The target is the regulatory protein GemA from Eubacteriales, possibly just one domain of it.

Target sequence: MTSKQIQRIYKLGAVLNIVKNDDLHSLVYGLTGKTHVSQLDDSEFQAVERELVERVKISHLSPPPKRRKKCGSTRVTAGMTEGQQKKVWQLMYALAGRDQKPSSATVGVRLCGIIKRQFRMDVTAQQPFRWLNYRQGSQLIEILKGYNSSAERRTERENAQ

Starting minibinder: SFDFEREYRRAARTAETPEEFHRRANLVLERGLAMVGAEPDVGRAERLAERLMGSLFEAQRRFLRRMRRRAQ

Computed backbone of the complex, before any changes:
Amino acid sequence: MTSKQIQRIYKLGAVLNIVKNDDLHSLVYGLTGKTHVSQLDDSEFQAVERELVERVKISHLSPPPKRRKKCGSTRVTAGMTEGQQKKVWQLMYALAGRDQKPSSATVGVRLCGIIKRQFRMDVTAQQPFRWLNYRQGSQLIEILKGYNSSAERRTERENAQ
Amino acid sequence: SFDFEREYRRAARTAETPEEFHRRANLVLERGLAMVGAEPDVGRAERLAERLMGSLFEAQRRFLRRMRRRAQ
Repeated sequence: MTSKQIQRIYKLGAVLNIVKNDDLHSLVYGLTGKTHVSQLDDSEFQAVERELVERVKISHLSPPPKRRKKCGSTRVTAGMTEGQQKKVWQLMYALAGRDQKPSSATVGVRLCGIIKRQFRMDVTAQQPFRWLNYRQGSQLIEILKGYNSSAERRTERENAQ
Repeated sequence: SFDFEREYRRAARTAETPEEFHRRANLVLERGLAMVGAEPDVGRAERLAERLMGSLFEAQRRFLRRMRRRAQ
């Protein structure tokens, strides 16, 4: 194992949203019998990387960039406006702020889950809006407004009791 | 020399909007992963990667707490 191989595994894990909740370590253990990524030999690394890349392909997500500039894209997602993207982040953090228990998943991971359920799209937390157009962005905002309203009503009922 | 723990804490304390926090946290993540790849010892690289991810989650929790206090 090299440190660049460690970097590669953790980048792929972040793309798949599996680093938290021990899902990455469970995958590594299932393929290799080893509990630490640093313990992998080169053939085990290749097996783990191959499986992670395949899961990215199955999820219909773009593989993370392998040192290519555009694959680490700083581009704003085509179709959704900057204002729509900012509004979505506002609503997601407001929703997360109403949880009574701290979540073990990042807000970005939750957003990816919502997009998957509502639009049947597999996206990354780094580029969650990549495949959404303007109309879908508006729909997402309305969905998130509804989620926030429902959470707000639950909180108000609990505080009134 | 890049102190991702400090940078995550700074973002959690100073970001004015959720969009700003998310953008800054992603930049810290990218730079932190570069440190992982540059670490000469594989065991230290793994521990560094785990610290990087833990620091991200902690910063998010702190940012959310601050946003809730501001809304109240």

Every structure here is computed, and every verdict on binding comes from a predicted interface, not a measurement.

## Tryptophan at 45

Does p.Ala45Trp make a better binder than the starting design? No, it is predicted to be a far poorer one. The binder's Ala45 sits on helix 3 against the target's Ser3 and Ile6, and with tryptophan no reliable complex emerges. The bulky ring probably cannot fit where a methyl group did, so alanine stays.

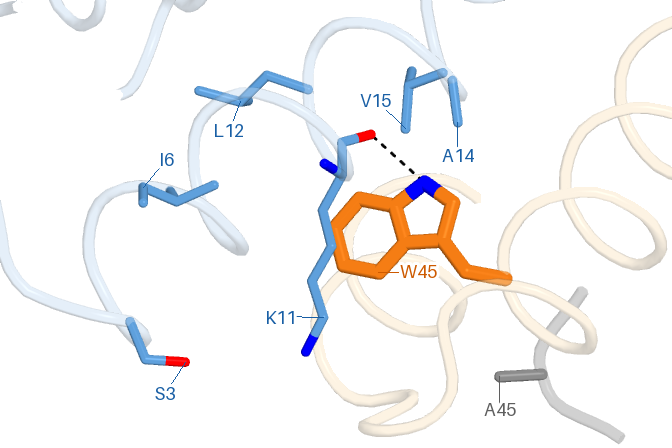
The p.Ala45Trp replacement near target Ser3 and Ile6, with the old side chain in gray, the new one in orange and target residues in blue. These views use one predicted model apiece and draw its polar contacts as dashes; the discussion ignores those that don't recur across predictions.

## Glutamine at 64

How does p.Leu64Gln fare against the starting design? It fares better in the prediction and is carried forward. On binder helix 3, Leu64 rests against the target's Tyr93 and Ala96, whereas glutamine finds no lasting partner. The binder shifts, and its Pro18 leaves target Trp89, Gln90 and Tyr93. Lost contacts alone don't explain a gain, but removing a hydrophobic side chain may let the binder settle into a better arrangement.

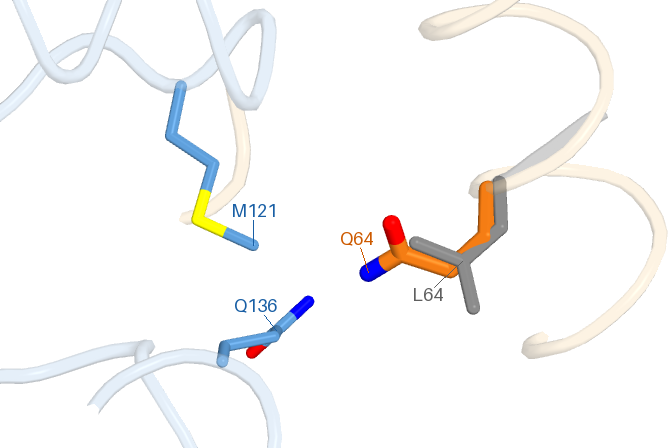
The p.Leu64Gln replacement with target Met121 and Gln136, the old binder overlaid on the new pose.

## Valine at 18, tyrosine at 57

Would binding suffer with p.Pro18Val + p.Phe57Tyr? No, predicted binding improves, and both replacements are kept. Binder position 18, on helix 2, has no consistent target contact before or after, and either ring at 57, on helix 3, lies against the target's Lys20. The pose moves, but these contacts reveal no cause, and neither replacement can be credited alone.

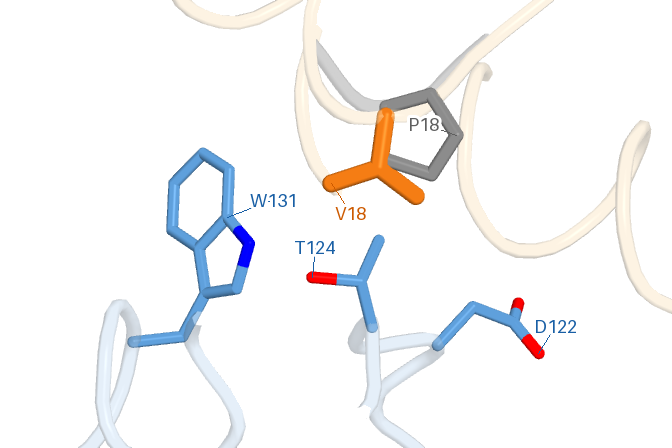
The p.Pro18Val replacement with target Asp122, Thr124 and Trp131, the old binder overlaid on the new pose.

## Histidine at 41, glutamine at 49

Could p.Asp41His + p.Ala49Gln cost the binder some grip? Yes, the modelled grip loosens sharply, and the pair is dropped. The binder's loop residue Asp41 only grazes target Ser3, while its Ala49, on helix 3, sits against target Tyr10. The variant has no convincing pose. Glutamine may crowd Tyr10, though the histidine could also be responsible.

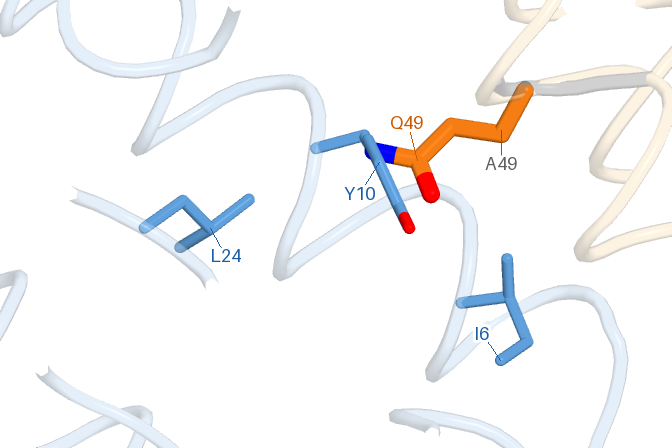
The p.Ala49Gln replacement near target Ile6, Tyr10 and Leu24, the variant overlaid on the earlier pose.

## Isoleucine at 46

Is p.Glu46Ile beneficial for engaging the target? No, it is predicted to be highly detrimental. From binder helix 3, Glu46 hydrogen-bonds to the backbone of target Val37 and Ser38, and to the Ser38 side chain. Isoleucine's side chain cannot make such bonds, which likely explains why no dependable pose remains. Glutamate stays.

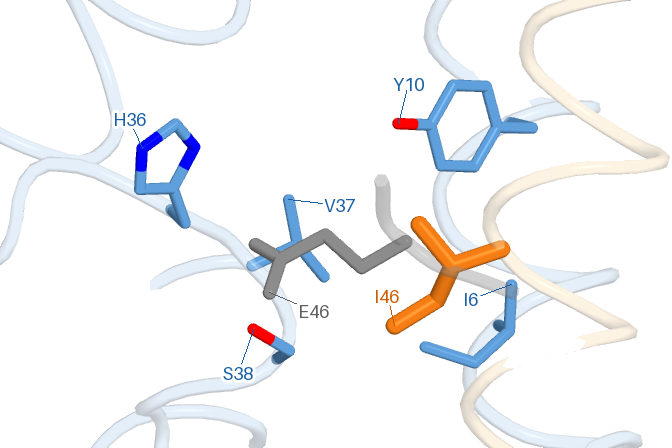
The p.Glu46Ile replacement beside target His36, Val37 and Ser38.

## Glycine at 33

Any binding benefit from p.Leu33Gly? None: it is a large predicted liability. Leu33, on binder helix 2, nestles against the target's Tyr10 and Lys11. Glycine keeps the backbone hydrogen bond to target Gln7 but loses that packing, and may also weaken the helix. In the shifted pose, a new salt bridge from binder Glu30 to target Lys11 apparently cannot compensate. Leucine stays.

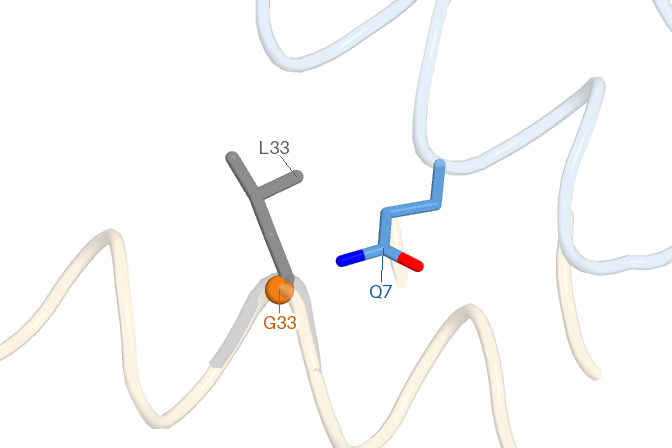
The p.Leu33Gly replacement beside target Gln7, the old binder overlaid on the new pose.

## Aspartate at 50

Does p.Glu50Asp give a better binder than the best design so far? Yes, it is predicted to, and it takes over. Aspartate on binder helix 3 preserves glutamate's hydrogen bonds to target Tyr10 and His25, while adding packing and a backbone hydrogen bond with target Asn21. The binder's Glu46 also gains contact with target Val37, though its Met53 loses target Ala14. The shorter acid may allow a closer fit with the same chemistry.

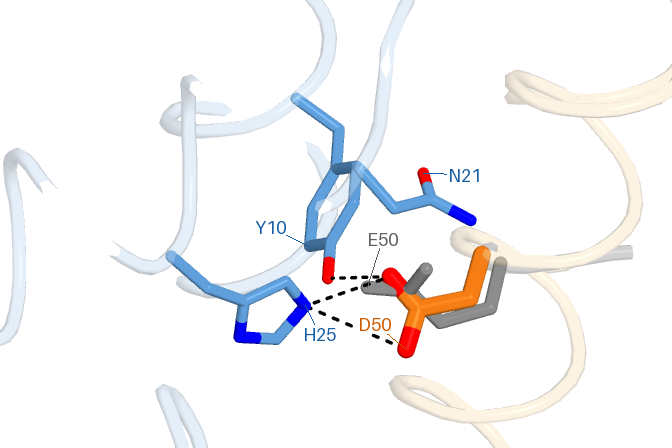
The p.Glu50Asp replacement among target Tyr10, Asn21 and His25.

## Proline at 42, tyrosine at 53

How does p.Val42Pro + p.Met53Tyr compare with the best design so far? It fares worse in the model and is set aside. On binder helix 3, Val42 contacts target Met1, Thr2, Ile6 and Ser38, a patch that proline only brushes. Tyr53 extends methionine's contact with target Tyr10 to Ala14 and Val19. But the binder shifts, its Leu29 leaving target Ala14 and its Asp50 leaving target Asn21. Those losses may outweigh the ring's reach.

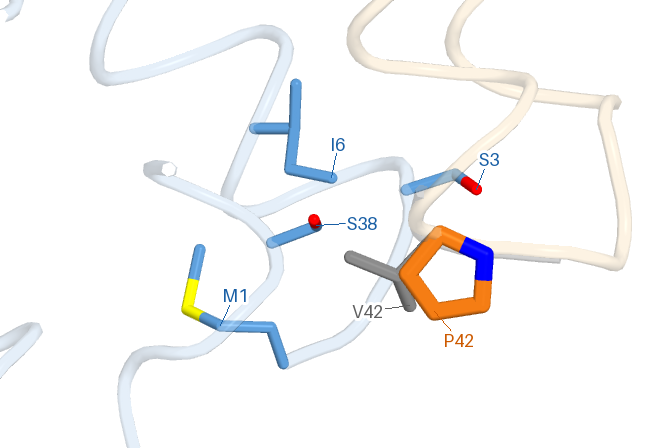
The p.Val42Pro replacement near target Met1, Ser3, Ile6 and Ser38, the old binder overlaid on the new pose.

## Replacements at 33, 46 and 61

Would p.Leu33Val + p.Glu46Asp + p.Arg61Tyr hurt binding? Yes, predicted binding suffers badly, with no credible pose, and none is kept. In the binder, valine shortens the side chain facing target Tyr10 and Lys11, and aspartate may fall short of target Val37 and Ser38. Binder Arg61, on helix 3, has no regular partner to lose. The blame cannot be divided among the three.

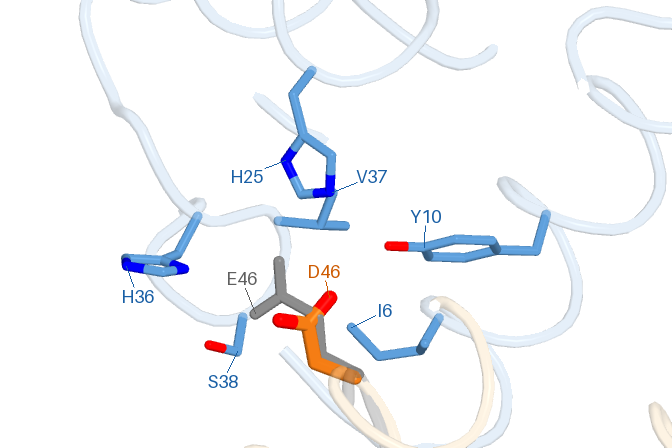
The p.Glu46Asp replacement near target His36, Val37 and Ser38, the variant overlaid on the earlier pose.

## Glycine at 49

Could p.Ala49Gly loosen the binder's hold? No, the predicted hold stays about as before, so the best design so far is unchanged. Without alanine's methyl group, binder position 49 scarcely reaches target Tyr10. As the pose adjusts, binder Glu46 gains a backbone hydrogen bond to Tyr10 and binder Met53 meets target Ala14, while binder Val42 loses target Met1. The trades seem to cancel.

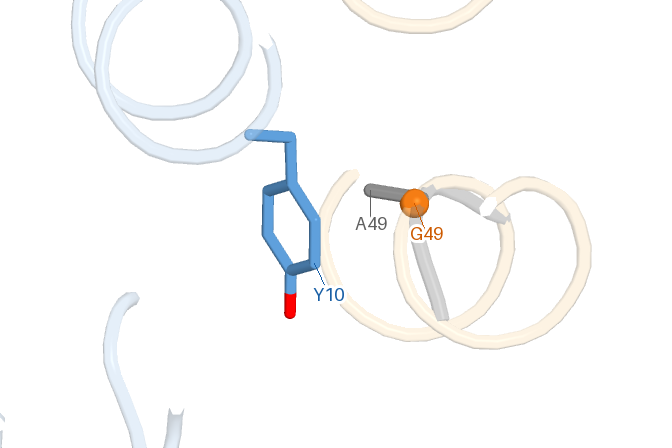
The p.Ala49Gly replacement beside target Tyr10, the old binder overlaid on the new pose.

## Tyrosine at 53

Does p.Met53Tyr by itself help engage the target? No, it is computed to be detrimental and is not adopted. The binder's ring again reaches target Tyr10, Ala14 and Val19, and the pose again moves. Binder Leu29 loses target Ala14, binder Val42 loses target Ile6, and binder Asp50 gives up its backbone bond to target Asn21. Despite new contacts for binder Glu46, the ring seems to fit here only at its neighbors' expense.

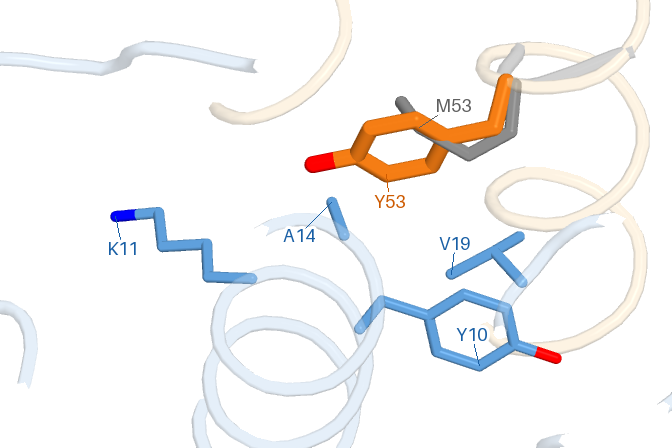
The p.Met53Tyr replacement near target Tyr10, Ala14 and Val19, the old binder overlaid on the new pose.

## Tyrosine at 50

Is there anything to gain from p.Asp50Tyr? No, it carries a heavy predicted penalty. The binder's tyrosine hydrogen-bonds to target Asp22 and leans on His25, but forfeits aspartate's bonds to target Tyr10, Asn21 and His25. The binder moves, and its Leu56 and Tyr57 come away from target Val19. The ring is probably too large for this polar site, so aspartate stays.

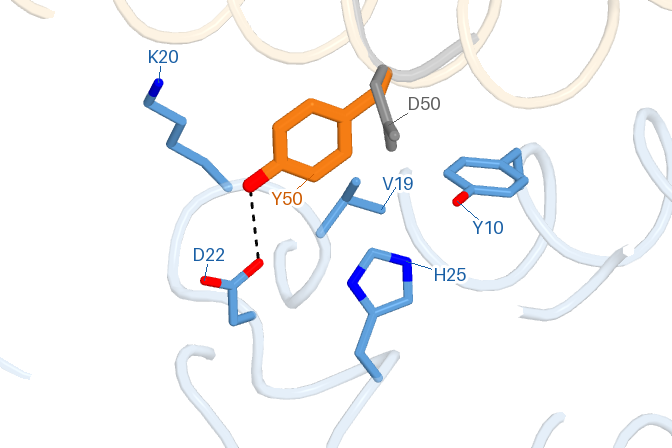
The p.Asp50Tyr replacement near target Tyr10, Asp22 and His25, the old binder overlaid on the new pose.

## Glutamine at 46, glutamate at 49

Is the p.Glu46Gln + p.Ala49Glu version a better binder? No, it is predicted to be much poorer and is discarded, with no trustworthy pose. Glutamine removes the binder's charge facing target Val37 and Ser38, while glutamate puts a long, charged side chain against target Tyr10. Either could be at fault.

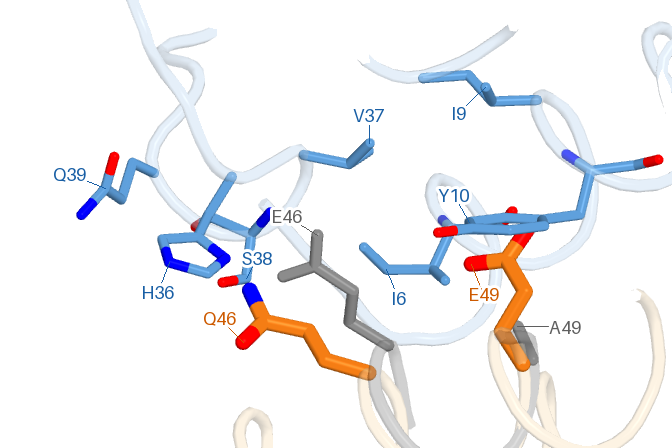
The p.Glu46Gln + p.Ala49Glu replacements near target Tyr10, Val37 and Ser38, the variant overlaid on the earlier pose.

## Replacements at 42, 49 and 53

How does p.Val42Pro + p.Ala49Gly + p.Met53Tyr fare? It fares better in the prediction and becomes the best design so far. The binder's Tyr53 now hydrogen-bonds to the backbone of target Tyr10 and Ala14, and fits against both as well as Gly13, Val19 and Leu24. Binder Pro42 and Gly49 make only glancing contacts. Binder Glu46 gains a backbone bond to target Tyr10, while binder Asp50 loses its Tyr10 packing and its backbone bond to target Asn21.

Only Gly49 separates this design from the earlier proline and tyrosine pair, yet alone it was neutral. Removing the methyl group, one helical turn from position 53, plausibly lets the ring seat properly. Whether proline helps is unresolved.

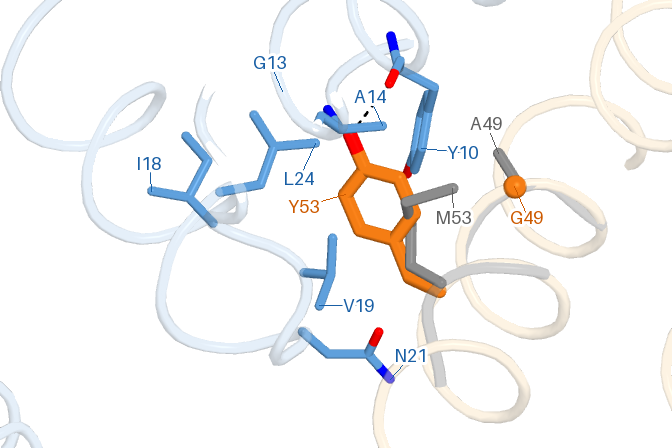
The p.Met53Tyr and p.Ala49Gly replacements near target Tyr10, Gly13, Ala14, Val19 and Leu24, the old binder overlaid on the new pose.

## Proline at 33, tyrosine at 34

Would binding suffer under p.Leu33Pro + p.Ala34Tyr? Yes, severely by prediction, and both are rejected. Binder Leu33 bonds through its backbone to target Gln7, which the neighboring Ala34 only skims, and the variant yields no reliable complex. Proline may distort helix 2 and tyrosine may crowd Gln7, but their effects cannot be separated.

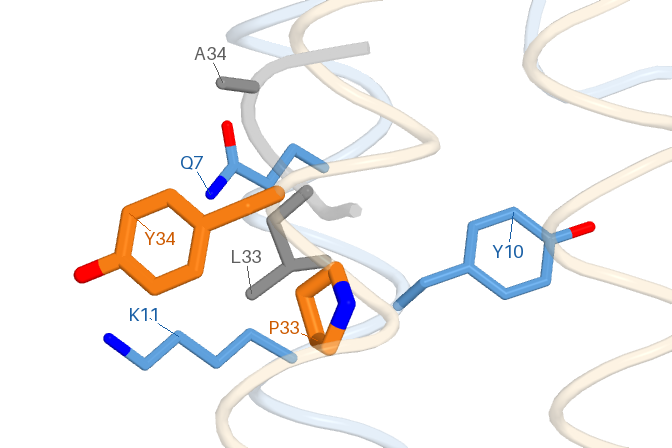
The p.Leu33Pro + p.Ala34Tyr replacements near target Gln7, Tyr10 and Lys11.

## Phenylalanine at 33

Could p.Leu33Phe weaken the grip? Yes, the predicted grip loosens, so leucine remains. Phenylalanine retains the contacts with target Gln7, Tyr10 and Lys11 and adds Ala14. However, binder Leu29 loses Ala14 and binder Val36 loses target Ile6, even as binder Pro42 gains target Met1. The larger ring seems to displace neighboring contacts.

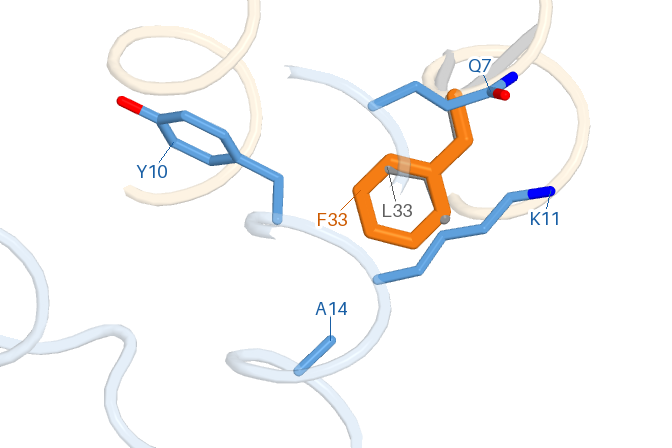
The p.Leu33Phe replacement near target Gln7, Tyr10, Lys11 and Ala14, the old binder overlaid on the new pose.

## What GemA wants from a binder

The best design overall carries p.Pro18Val + p.Val42Pro + p.Ala49Gly + p.Glu50Asp + p.Met53Tyr + p.Phe57Tyr + p.Leu64Gln. It is predicted to bind far better than the start, with a confidently modelled interface.

Final sequence: SFDFEREYRRAARTAETVEEFHRRANLVLERGLAMVGAEPDPGRAERLGDRLYGSLYEAQRRFQRRMRRRAQ

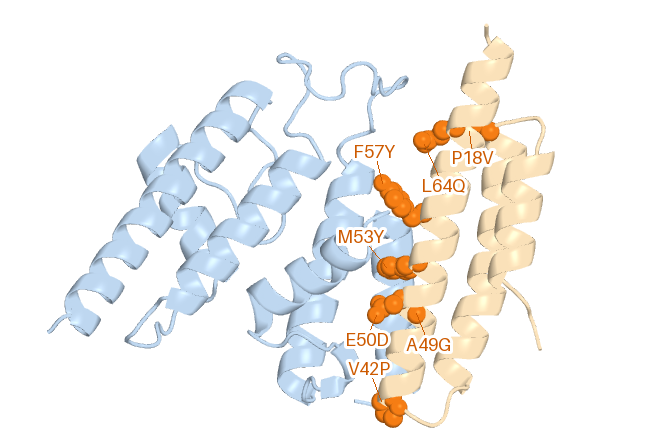
The final complex, with the target in pale blue, the binder in pale orange and side chains that differ from the start as orange spheres.

The predictions favor a binder focused on the target's N-terminal region around Tyr10, without the starting contacts near Tyr93. On binder helix 2, they favor leucine at 33 against target Tyr10 and Lys11, flanked by the hydrophobic Leu29 and Val36. On helix 3, they favor a small residue at 45, glutamate at 46 for target Val37 and Ser38, and a short acid at 50 for target Tyr10 and His25. Tyrosine at 53 pays off only in the design that also has glycine at 49. Beyond it, binder Leu56 and Tyr57 cover target Val19, and the polar Gln64 is preferred to leucine.

The predictions argue against bulky rings at binder positions 45 and 50, losing the hydrogen bonds at 46, and either stripping or enlarging the side chain at 33. Longer side chains at 49 also look risky, though they appear only alongside other replacements.